Mutating a nanobody against an MmpS family protein

The target was an MmpS family transport accessory protein from Sphingobacterium, and the sequence used may represent a single domain of it. The site lay mostly on beta strands, where small polar side chains mix with hydrophobic ones.

Target sequence: MKNLRNLSLILLSLTFTLSSCSKDDEPTPGSETKEVQYKIIGSTGVNISTIVYYDGDTPVSKTGNFGSEWTSEAKISTKTPMISANGMGPNDNSTLKAQIIVDGKVVKESAASTGKILQTNVSLF

Starting nanobody (VHH, 114 residues): QVQLVESGGGLVQAGGSLRLSCAASGSNANVFIMGWYRQAPGKQRELVAAIDVVENTKYADSVKGRFTLSRDNAKNTVYLQMNSLKPEDTAVYYCNVLGFGEYWGQGTQVTVSS

Folding the sequences together gives this model.
């Protein structure tokens, strides 16, 4: 039985603007490439250990001890703005969420995941 | 797809030790959080221990000081050393791996007799 948690892998592998077959699907200049900043936000005591996002066409994977908050470089150019992160929290009320920021404004934010073992993802495409 | 191979379960007397292993394999078997859950008859499945890629660990209160979780990142394998086993540790132990998806092992029985 498939688990809803597998959804983040499907989102990372999908380029499904192709499922739209209308004339209005022709990309416009500049609307396909976005300049974004990513942020991962955990509640107190959460440690973020894995972060995966796209920079251009290149998936970037970071591992380490990032603490409860992590922010990317200020401007990342990509046609695939998406990020996933994993962490562990001290209790069942711990949370983790992700944001995509454009021009200094949060334009998309994931629903907070909750628990001791945490995963979050968000995309803007 | 990630495949999980569990081993090390069995029957042991109270006070004894067992070591469980879970190896994750498959294309792109980069795994981020690995660990063990257990389920005793009539009870809900509970987290036993988890470890992330940089070896931070989390343990259930009931096993702290008795169980030790470690991982070998080169082999994508997690080990649960279970010492000072008690009858209440009797359960099916399930390997759990969180990578790009979530994967579960088939379970291995641990039985602790008094």
């Amino acid at each position: 039985m498939k688990n809803l948690r597998n959804l983040s892998l499907i989102l990372l592998s999908l380029t499904f603007t192709l499922s739209s077959c209308s004339k209005d699907d022709e990309p416009t200049p500049g609307s396909e490439t976005k300049e974004v900043q990513y942020k991962i936000i955990g509640s107190t005591g959460v440690n973020i250990s894995t972060i995966v996002y796209y920079d251009g066409d290149t998936p970037v994977s970071k591992t380490g001890n990032f603490g409860s908050e992590w922010t990317s470089e200020a401007k990342i150019s990509t046609k695939t703005p998406m990020i996933s992160a994993n962490g562990m929290g001290p209790n069942d009320n711990s949370t983790l969420k992700a944001q995509i920021i454009v021009d200094g404004k949060v334009v998309k934010e994931s629903a907070a995941s909750t628990g001791k073992i945490l995963q979050t993802n968000v995309s803007l495409f | 797809q990630v495949q999980l191979v569990e081993s090390g379960g069995g029957l042991v007397q109270a006070g004894g030790s067992l070591r469980l292993s879970c190896a994750a394999s498959g294309s792109n078997a980069n795994v981020f959080i690995m660990g063990w859950y257990r389920q005793a008859p009539g009870k809900q499945r509970e987290l036993v221990a988890a470890i992330d890629v940089v070896e931070n660990t989390k343990y259930a209160d009931s096993v702290k000081g008795r169980f030790t979780l470690s991982r070998d990142n080169a082999k994508n394998t997690v080990y649960l050393q279970m010492n000072s086993l008690k009858p209440e540790d009797t359960a099916v132990y399930y390997c759990n791996v969180l990578g790009f998806g979530e994967y579960w092992g088939q379970g291995t029985q641990v039985t602790v007799s008094s």

The structures and every gain or loss in binding came from computation, and none was measured. Residues are numbered sequentially along each chain, without an antibody numbering scheme. Each variant was made from, and compared with, the best design so far, called the parent. All mutations are in the binder.

1. G99A+E102Q changed CDR3, where Gly99 grazed the target's Gln119 and Glu102 formed a salt bridge with its Arg5. Predicted affinity was lower, and the starting design remained the parent. The variant could not be placed reliably on the target. Either the lost charge or the methyl group added to a flexible loop position may have been responsible.

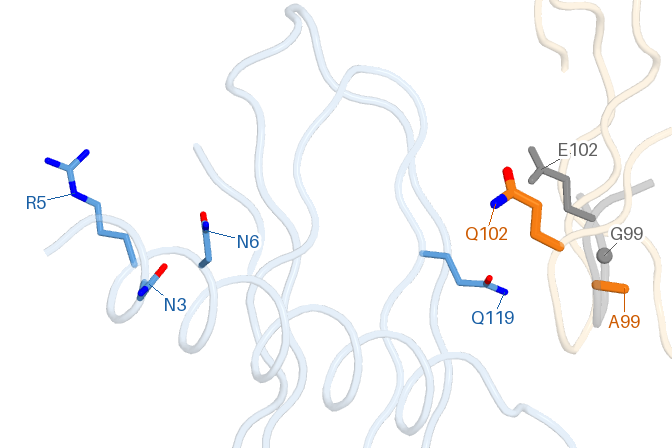
G99A+E102Q near target Arg5 and Gln119, with old side chains in gray, new ones in orange and target residues in blue. Here and below, any dashes link polar atoms that lie close in one sampled model; some don't hold up in repeat predictions, and the text doesn't count them.

2. F32H+I33W altered CDR1, in which Phe32 rested on the target's Thr50 and Asn86, and Ile33 on its Ile117. The calculation strongly disfavored the pair, and no credible complex emerged. Histidine offers less hydrophobic surface than phenylalanine, while tryptophan needs far more room than isoleucine, so either could have spoiled the fit.

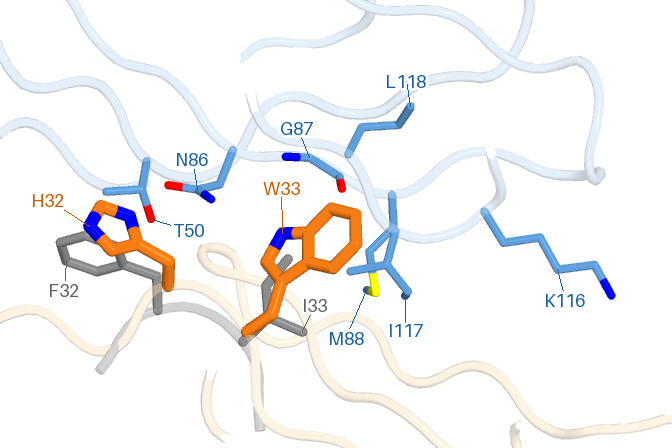
F32H+I33W laid onto the parent's pose, near target Thr50, Asn86 and Ile117.

3. L98N replaced a CDR3 leucine that only brushed the target's Asn86, Ile117 and Gln119. The modelled interface improved, and this variant became the parent. Asn98 still touched Asn86 and Ile117 lightly, but the pose shifted and the binder's Phe100 gained packing on target Ser84. An amide may suit these partly polar surroundings better, although the benefit seemed to come through repositioning of the loop.

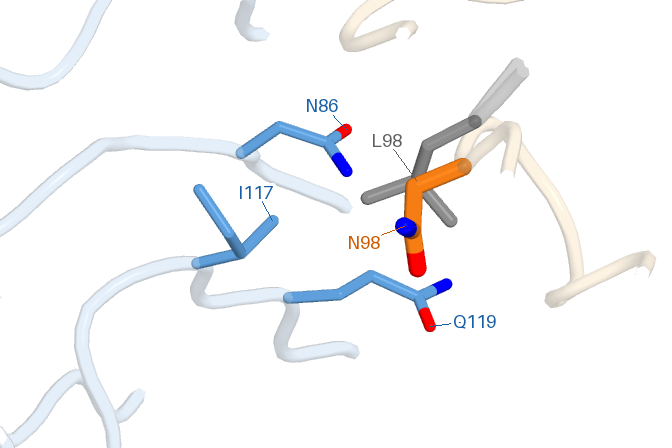
L98N beside target Asn86, Ile117 and Gln119.

4. V54H+N98H introduced histidines in place of CDR2 Val54, which lay against target Gly64, and Asn98, with its light contacts to target Asn86 and Ile117. Predicted affinity fell sharply. The binding pose was uncertain, leaving it unclear which ring was poorly accommodated.

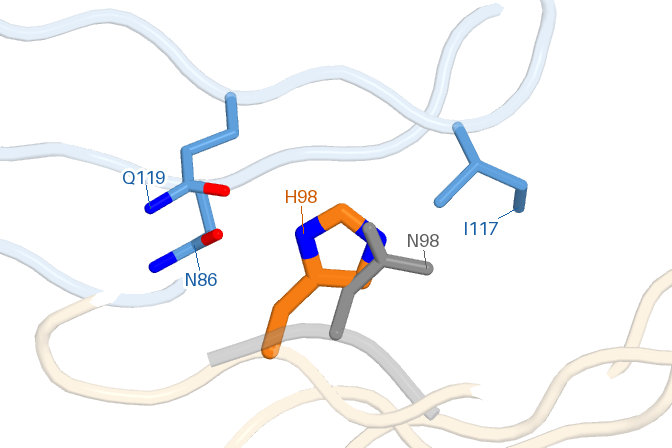
The N98H mutation with target Asn86, Ile117 and Gln119.

5. D52Y exchanged the CDR2 aspartate that packed against the target's Ser49 and Met88. The variant was predicted to bind much more weakly, and it had no dependable pose. A short carboxylate may have suited this spot, or supported the CDR2 turn, in a way that tyrosine could not.

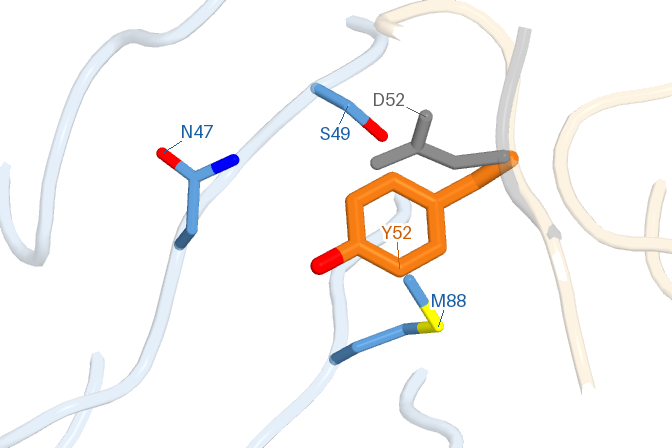
D52Y superimposed on the parent's pose, near target Asn47, Ser49 and Met88.

6. N98R+G99L enlarged neighboring CDR3 residues. Asn98 had skimmed the target's Asn86 and Ile117, and the Gly99 backbone had hydrogen-bonded to its Gln119. The modelled interface deteriorated, so the parent was kept. In a shifted pose, Arg98 bonded to the Ile117 backbone and packed on Ile117 and Gln119, Leu99 met Asn86, and the binder's Gly101 took over the backbone bond to Gln119. These contacts did not explain the decline, though the larger side chains may have held the loop in a poorer position.

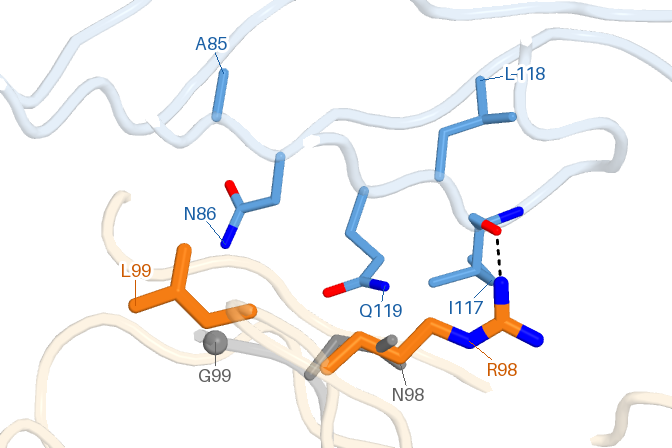
N98R+G99L near target Asn86, Ile117 and Gln119, with the parent laid onto the new pose.

7. N28F+K58L changed CDR1 Asn28, which had no steady target contact, and CDR2 Lys58, which packed on the target's Met88 and Lys116 and bonded to its Gly89 backbone. The calculation favored this variant, and both mutations were carried forward. Phe28 reached target Val52 and Pro59, while Leu58 lay on Lys116 and Ile117. As the pose adjusted, the binder's Val31 gained packing on Thr63 and its Asn98 a backbone bond to Asn86, though framework Leu47 left Lys116. Covering a hydrophobic patch and removing a positive charge beside Lys116 were both plausible benefits, but this variant could not separate them.

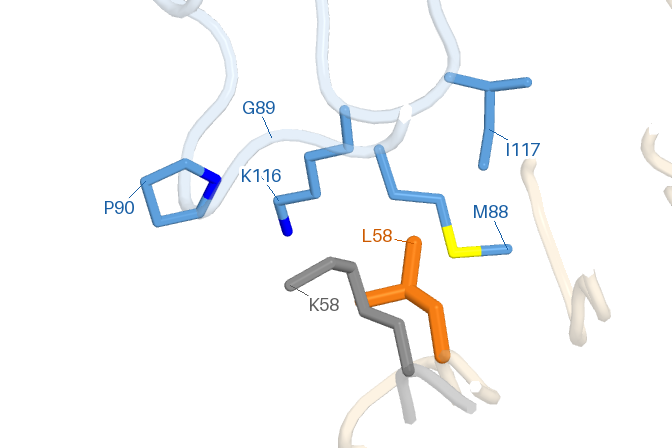
The K58L mutation among target Met88, Gly89, Lys116 and Ile117.

8. L58P+F100Y replaced Leu58, seated on the target's Lys116 and Ile117, and Phe100, seated on its Val52 and Ser84. Predicted affinity was much lower. Pro58 touched Met88 instead, while Tyr100 kept the old contacts and added a backbone bond to Gln119. The binder moved, making new contacts with Lys116 and Asn86, but its Phe28 came off Val52 and Pro59 and its Val31 lost a backbone bond to Thr50. That loosening of CDR1 may have been the cost, whichever mutation caused it.

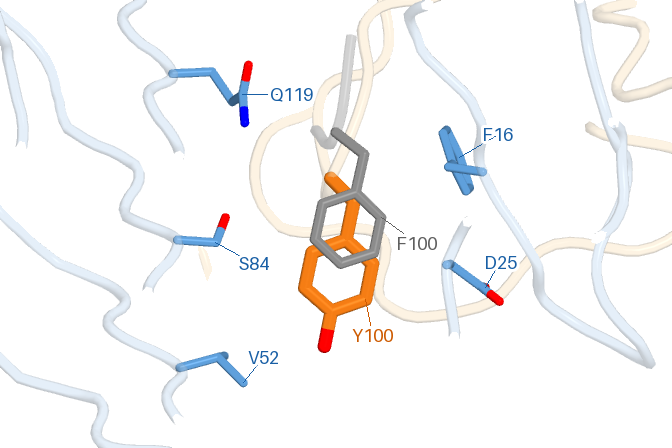
The F100Y mutation near target Val52, Ser84 and Gln119, with the parent laid onto the new pose.

9. F28I+V54Y acted on Phe28, which covered the target's Val52 and Pro59, and Val54, which met its Gly64. The pair was heavily disfavored by the calculation and gave no trustworthy pose. Isoleucine may have lacked the ring's reach, or tyrosine may have been too bulky against the target backbone. Both variants with a ring at binder position 54 fared badly, but each carried another mutation.

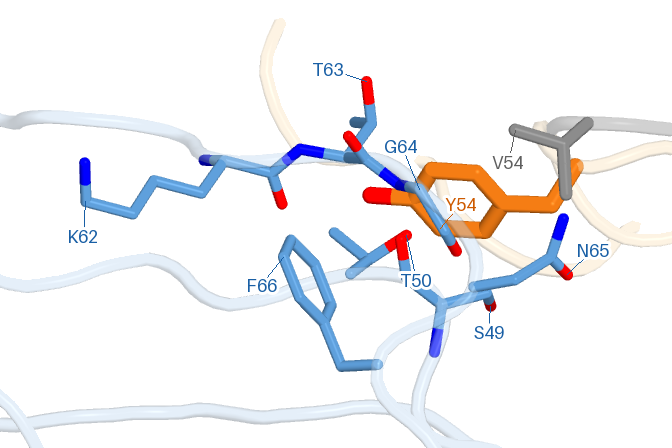
The V54Y mutation laid onto the parent's pose, near target Thr63, Gly64 and Asn65.

10. D52L substituted a nonpolar side chain of similar size for Asp52, which in this parent packed on target Ser49. Predicted binding weakened greatly, and the complex could not be modelled with confidence. Excess bulk alone now seemed an unlikely explanation at this position, which pointed toward the aspartate's polarity or charge.

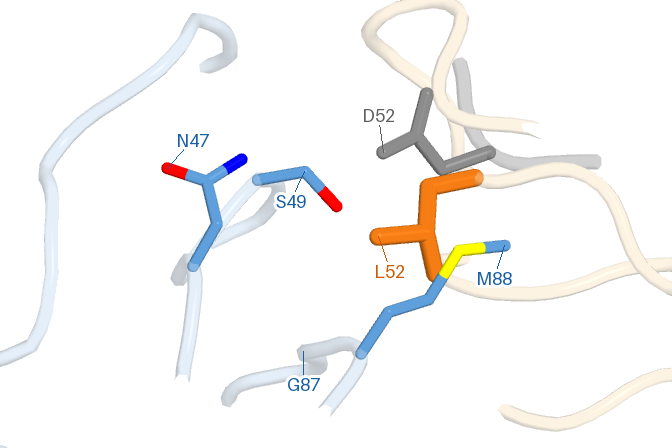
D52L overlaid on the parent's pose, near target Ser49, Gly87 and Met88.

11. N56S shortened a CDR2 residue that hydrogen-bonded to the target's Asn65. The variant was predicted to bind more tightly and took over as the parent. Ser56 merely grazed target Met88, and the binder's Asn98 lost its backbone bond to Asn86, but in the shifted pose Phe100 gained packing on target Ile83. Giving up a peripheral hydrogen bond may have let CDR3 settle more closely onto the strands.

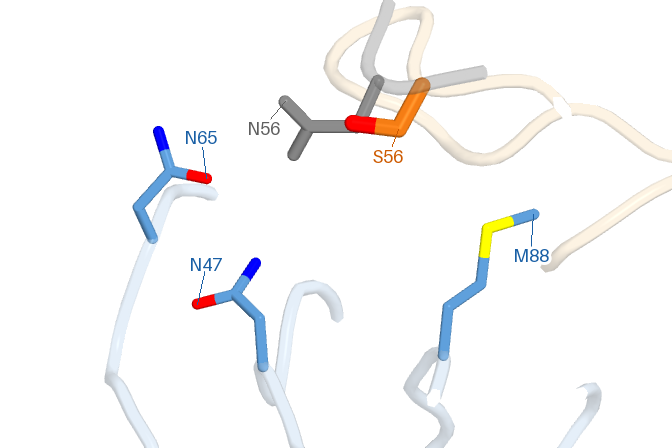
N56S with target Asn47, Asn65 and Met88.

12. V53N put an amide in place of the CDR2 valine that packed on the target's Ser49 and Thr63. The modelled interface deteriorated markedly. Asn53 kept Thr63 and formed a hydrogen bond to Thr50, and the binder's Asn98 regained its backbone bond to Asn86 as the pose moved. The new bonds apparently could not replace the close fit of a compact, branched side chain.

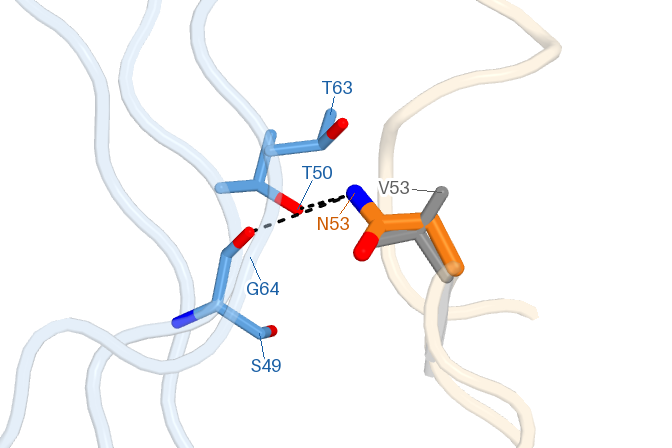
V53N beside target Ser49, Thr50 and Thr63.

13. D52V placed a small branched residue where Asp52 contacted the target's Ser49 and Met88. Predicted affinity dropped steeply, with no reliable pose. Tyrosine, leucine and valine had each been disfavored alone, suggesting a need for the short polar side chain, although no salt bridge or hydrogen bond to the target accounted for it.

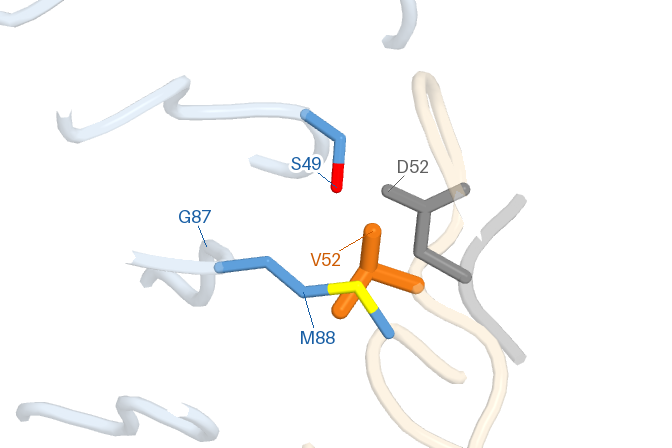
D52V laid onto the parent's pose, near target Ser49, Gly87 and Met88.

14. F100Y added a hydroxyl to Phe100, which by now lay against the target's Val52, Tyr54, Met82, Ile83 and Ser84. The calculation disfavored it by a wide margin. Tyr100 kept Met82 and Ser84 and reached Asn121, but left the others. The binder's Asn98 bonded to Asn86, while its Phe32 lost Ser84 and its Gly99 lost backbone bonds to Ser84 and Asn121. The hydroxyl probably fitted poorly in this largely hydrophobic patch and displaced the loop.

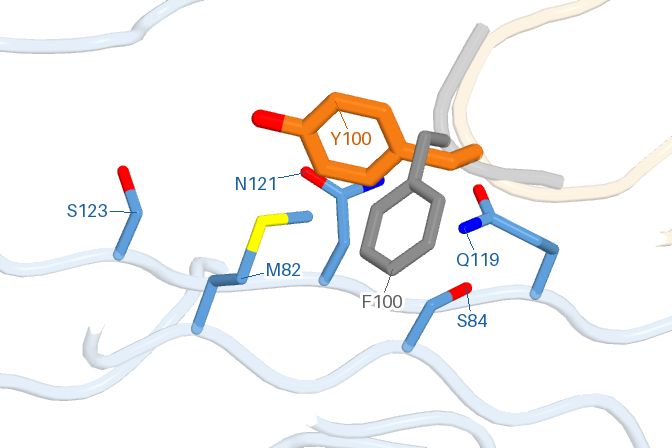
F100Y near target Met82, Ser84 and Asn121, with the parent laid onto the new pose.

15. V53L lengthened the side chain lying on the target's Ser49 and Thr63 while keeping it nonpolar. Much weaker binding was predicted, and no convincing pose was found. Together with the asparagine result, this suggested that valine's size and shape mattered, and that hydrophobicity was not enough.

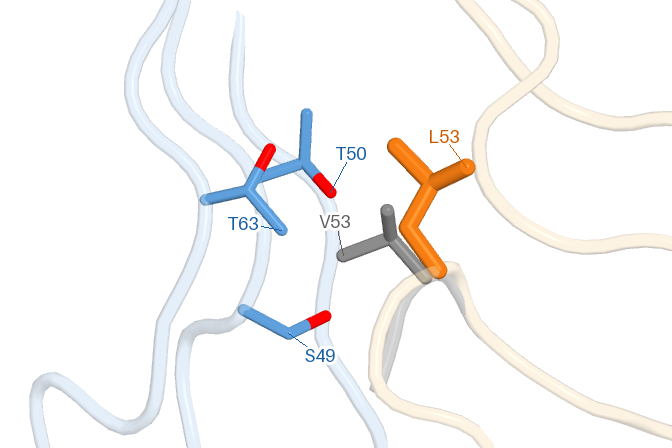
V53L superimposed on the parent's pose, near target Ser49, Thr50 and Thr63.

16. F28P removed the ring that sat on the target's Val52 and Pro59. Predicted affinity was far lower. Pro28 made no lasting contact, the pose shifted, and the binder's Val31 lost its backbone bond to Thr50 and its packing on Thr50 and Thr63. Phe28 therefore seemed to anchor CDR1, though proline may also have distorted the loop.

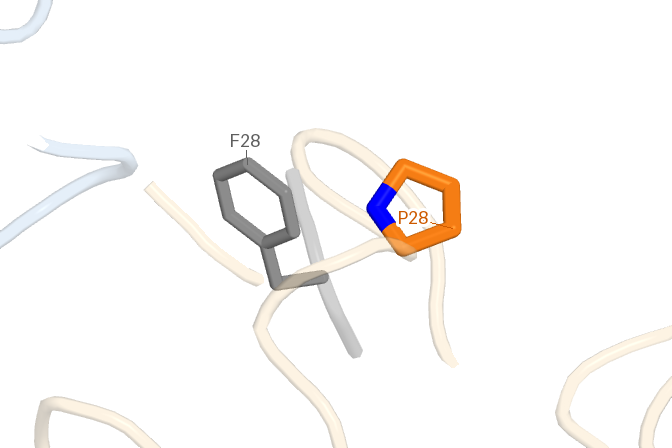
F28P with the parent laid onto the new pose and no target residue close enough to be drawn.

17. G99Y gave a side chain to Gly99, whose backbone bonded to the target's Ser84, Gln119 and Asn121. The modelled interface became much worse. Tyr99 packed on target Val52 in place of those bonds. In the altered pose, the binder's Phe32 left Ser84, its Ile33 lost a backbone bond to Asn86, and its Asp52 left Met88. Glycine probably allowed a close backbone approach that side chains obstruct, consistent with the earlier variants containing alanine or leucine here.

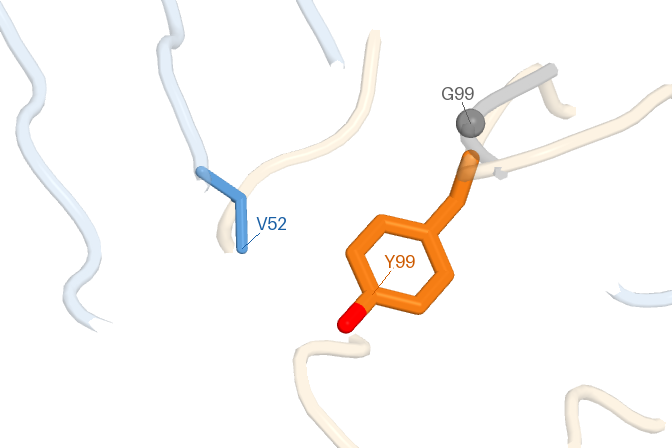
G99Y near target Val52, with the parent laid onto the new pose.

18. V53S+F100Y changed Val53, on the target's Ser49 and Thr63, and Phe100, on the patch around its Val52 and Met82. The variant was predicted to bind far more weakly. Ser53 bonded to Thr50 and the Ser49 backbone and kept Thr63, while Tyr100 packed on target Phe16, Met82 and Ser84. The binder's Phe32, Asn98 and Gly99 changed contacts just as with F100Y alone, so tyrosine could have accounted for the loss, and serine's hydrogen bonds did not rescue it.

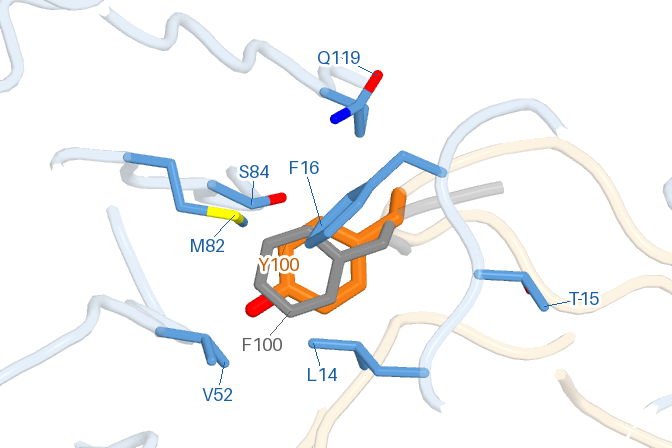
The F100Y mutation near target Phe16, Met82 and Ser84, with the parent laid onto the new pose.

The best design was variant 11, carrying N28F+N56S+K58L+L98N. Its predicted affinity was far higher than that of the starting nanobody, and its interface was modelled with confidence.

Final sequence: QVQLVESGGGLVQAGGSLRLSCAASGSFANVFIMGWYRQAPGKQRELVAAIDVVESTLYADSVKGRFTLSRDNAKNTVYLQMNSLKPEDTAVYYCNVNGFGEYWGQGTQVTVSS

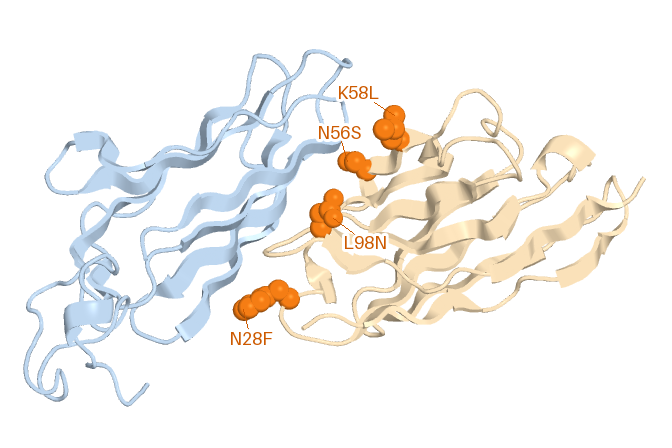
The final complex, with the target in pale blue, the binder in pale orange and side chains that differ from the start as orange spheres.

On this target, the predictions favored a binder that covered the hydrophobic patches while bringing its backbone close to the polar strand residues. Phenylalanine suited binder position 28, on target Val52 and Pro59, and position 100, on target Val52, Tyr54 and Met82 through Ser84. Glycine at 99 allowed backbone bonds to the target's Ser84, Gln119 and Asn121, with asparagine preferred to leucine at 98. The binder's Val31 and Ile33 made backbone bonds to target Thr50 and Asn86, Phe32 packed between them, and Ile33, Leu47, Ala50 and Leu58 gathered around target Ile117. In CDR2, the calculation preferred aspartate at 52, valine at 53 and a small serine at 56.

The predictions argued against nonpolar or aromatic replacements at binder position 52, longer or polar residues at 53, proline at 28, and tyrosine at 99 or 100. Rings at 54 and changes at 32 and 33 were disfavored only in combinations, so that evidence was weaker. New hydrogen bonds were a poor guide to predicted affinity when they came at the expense of the existing packing and backbone contacts.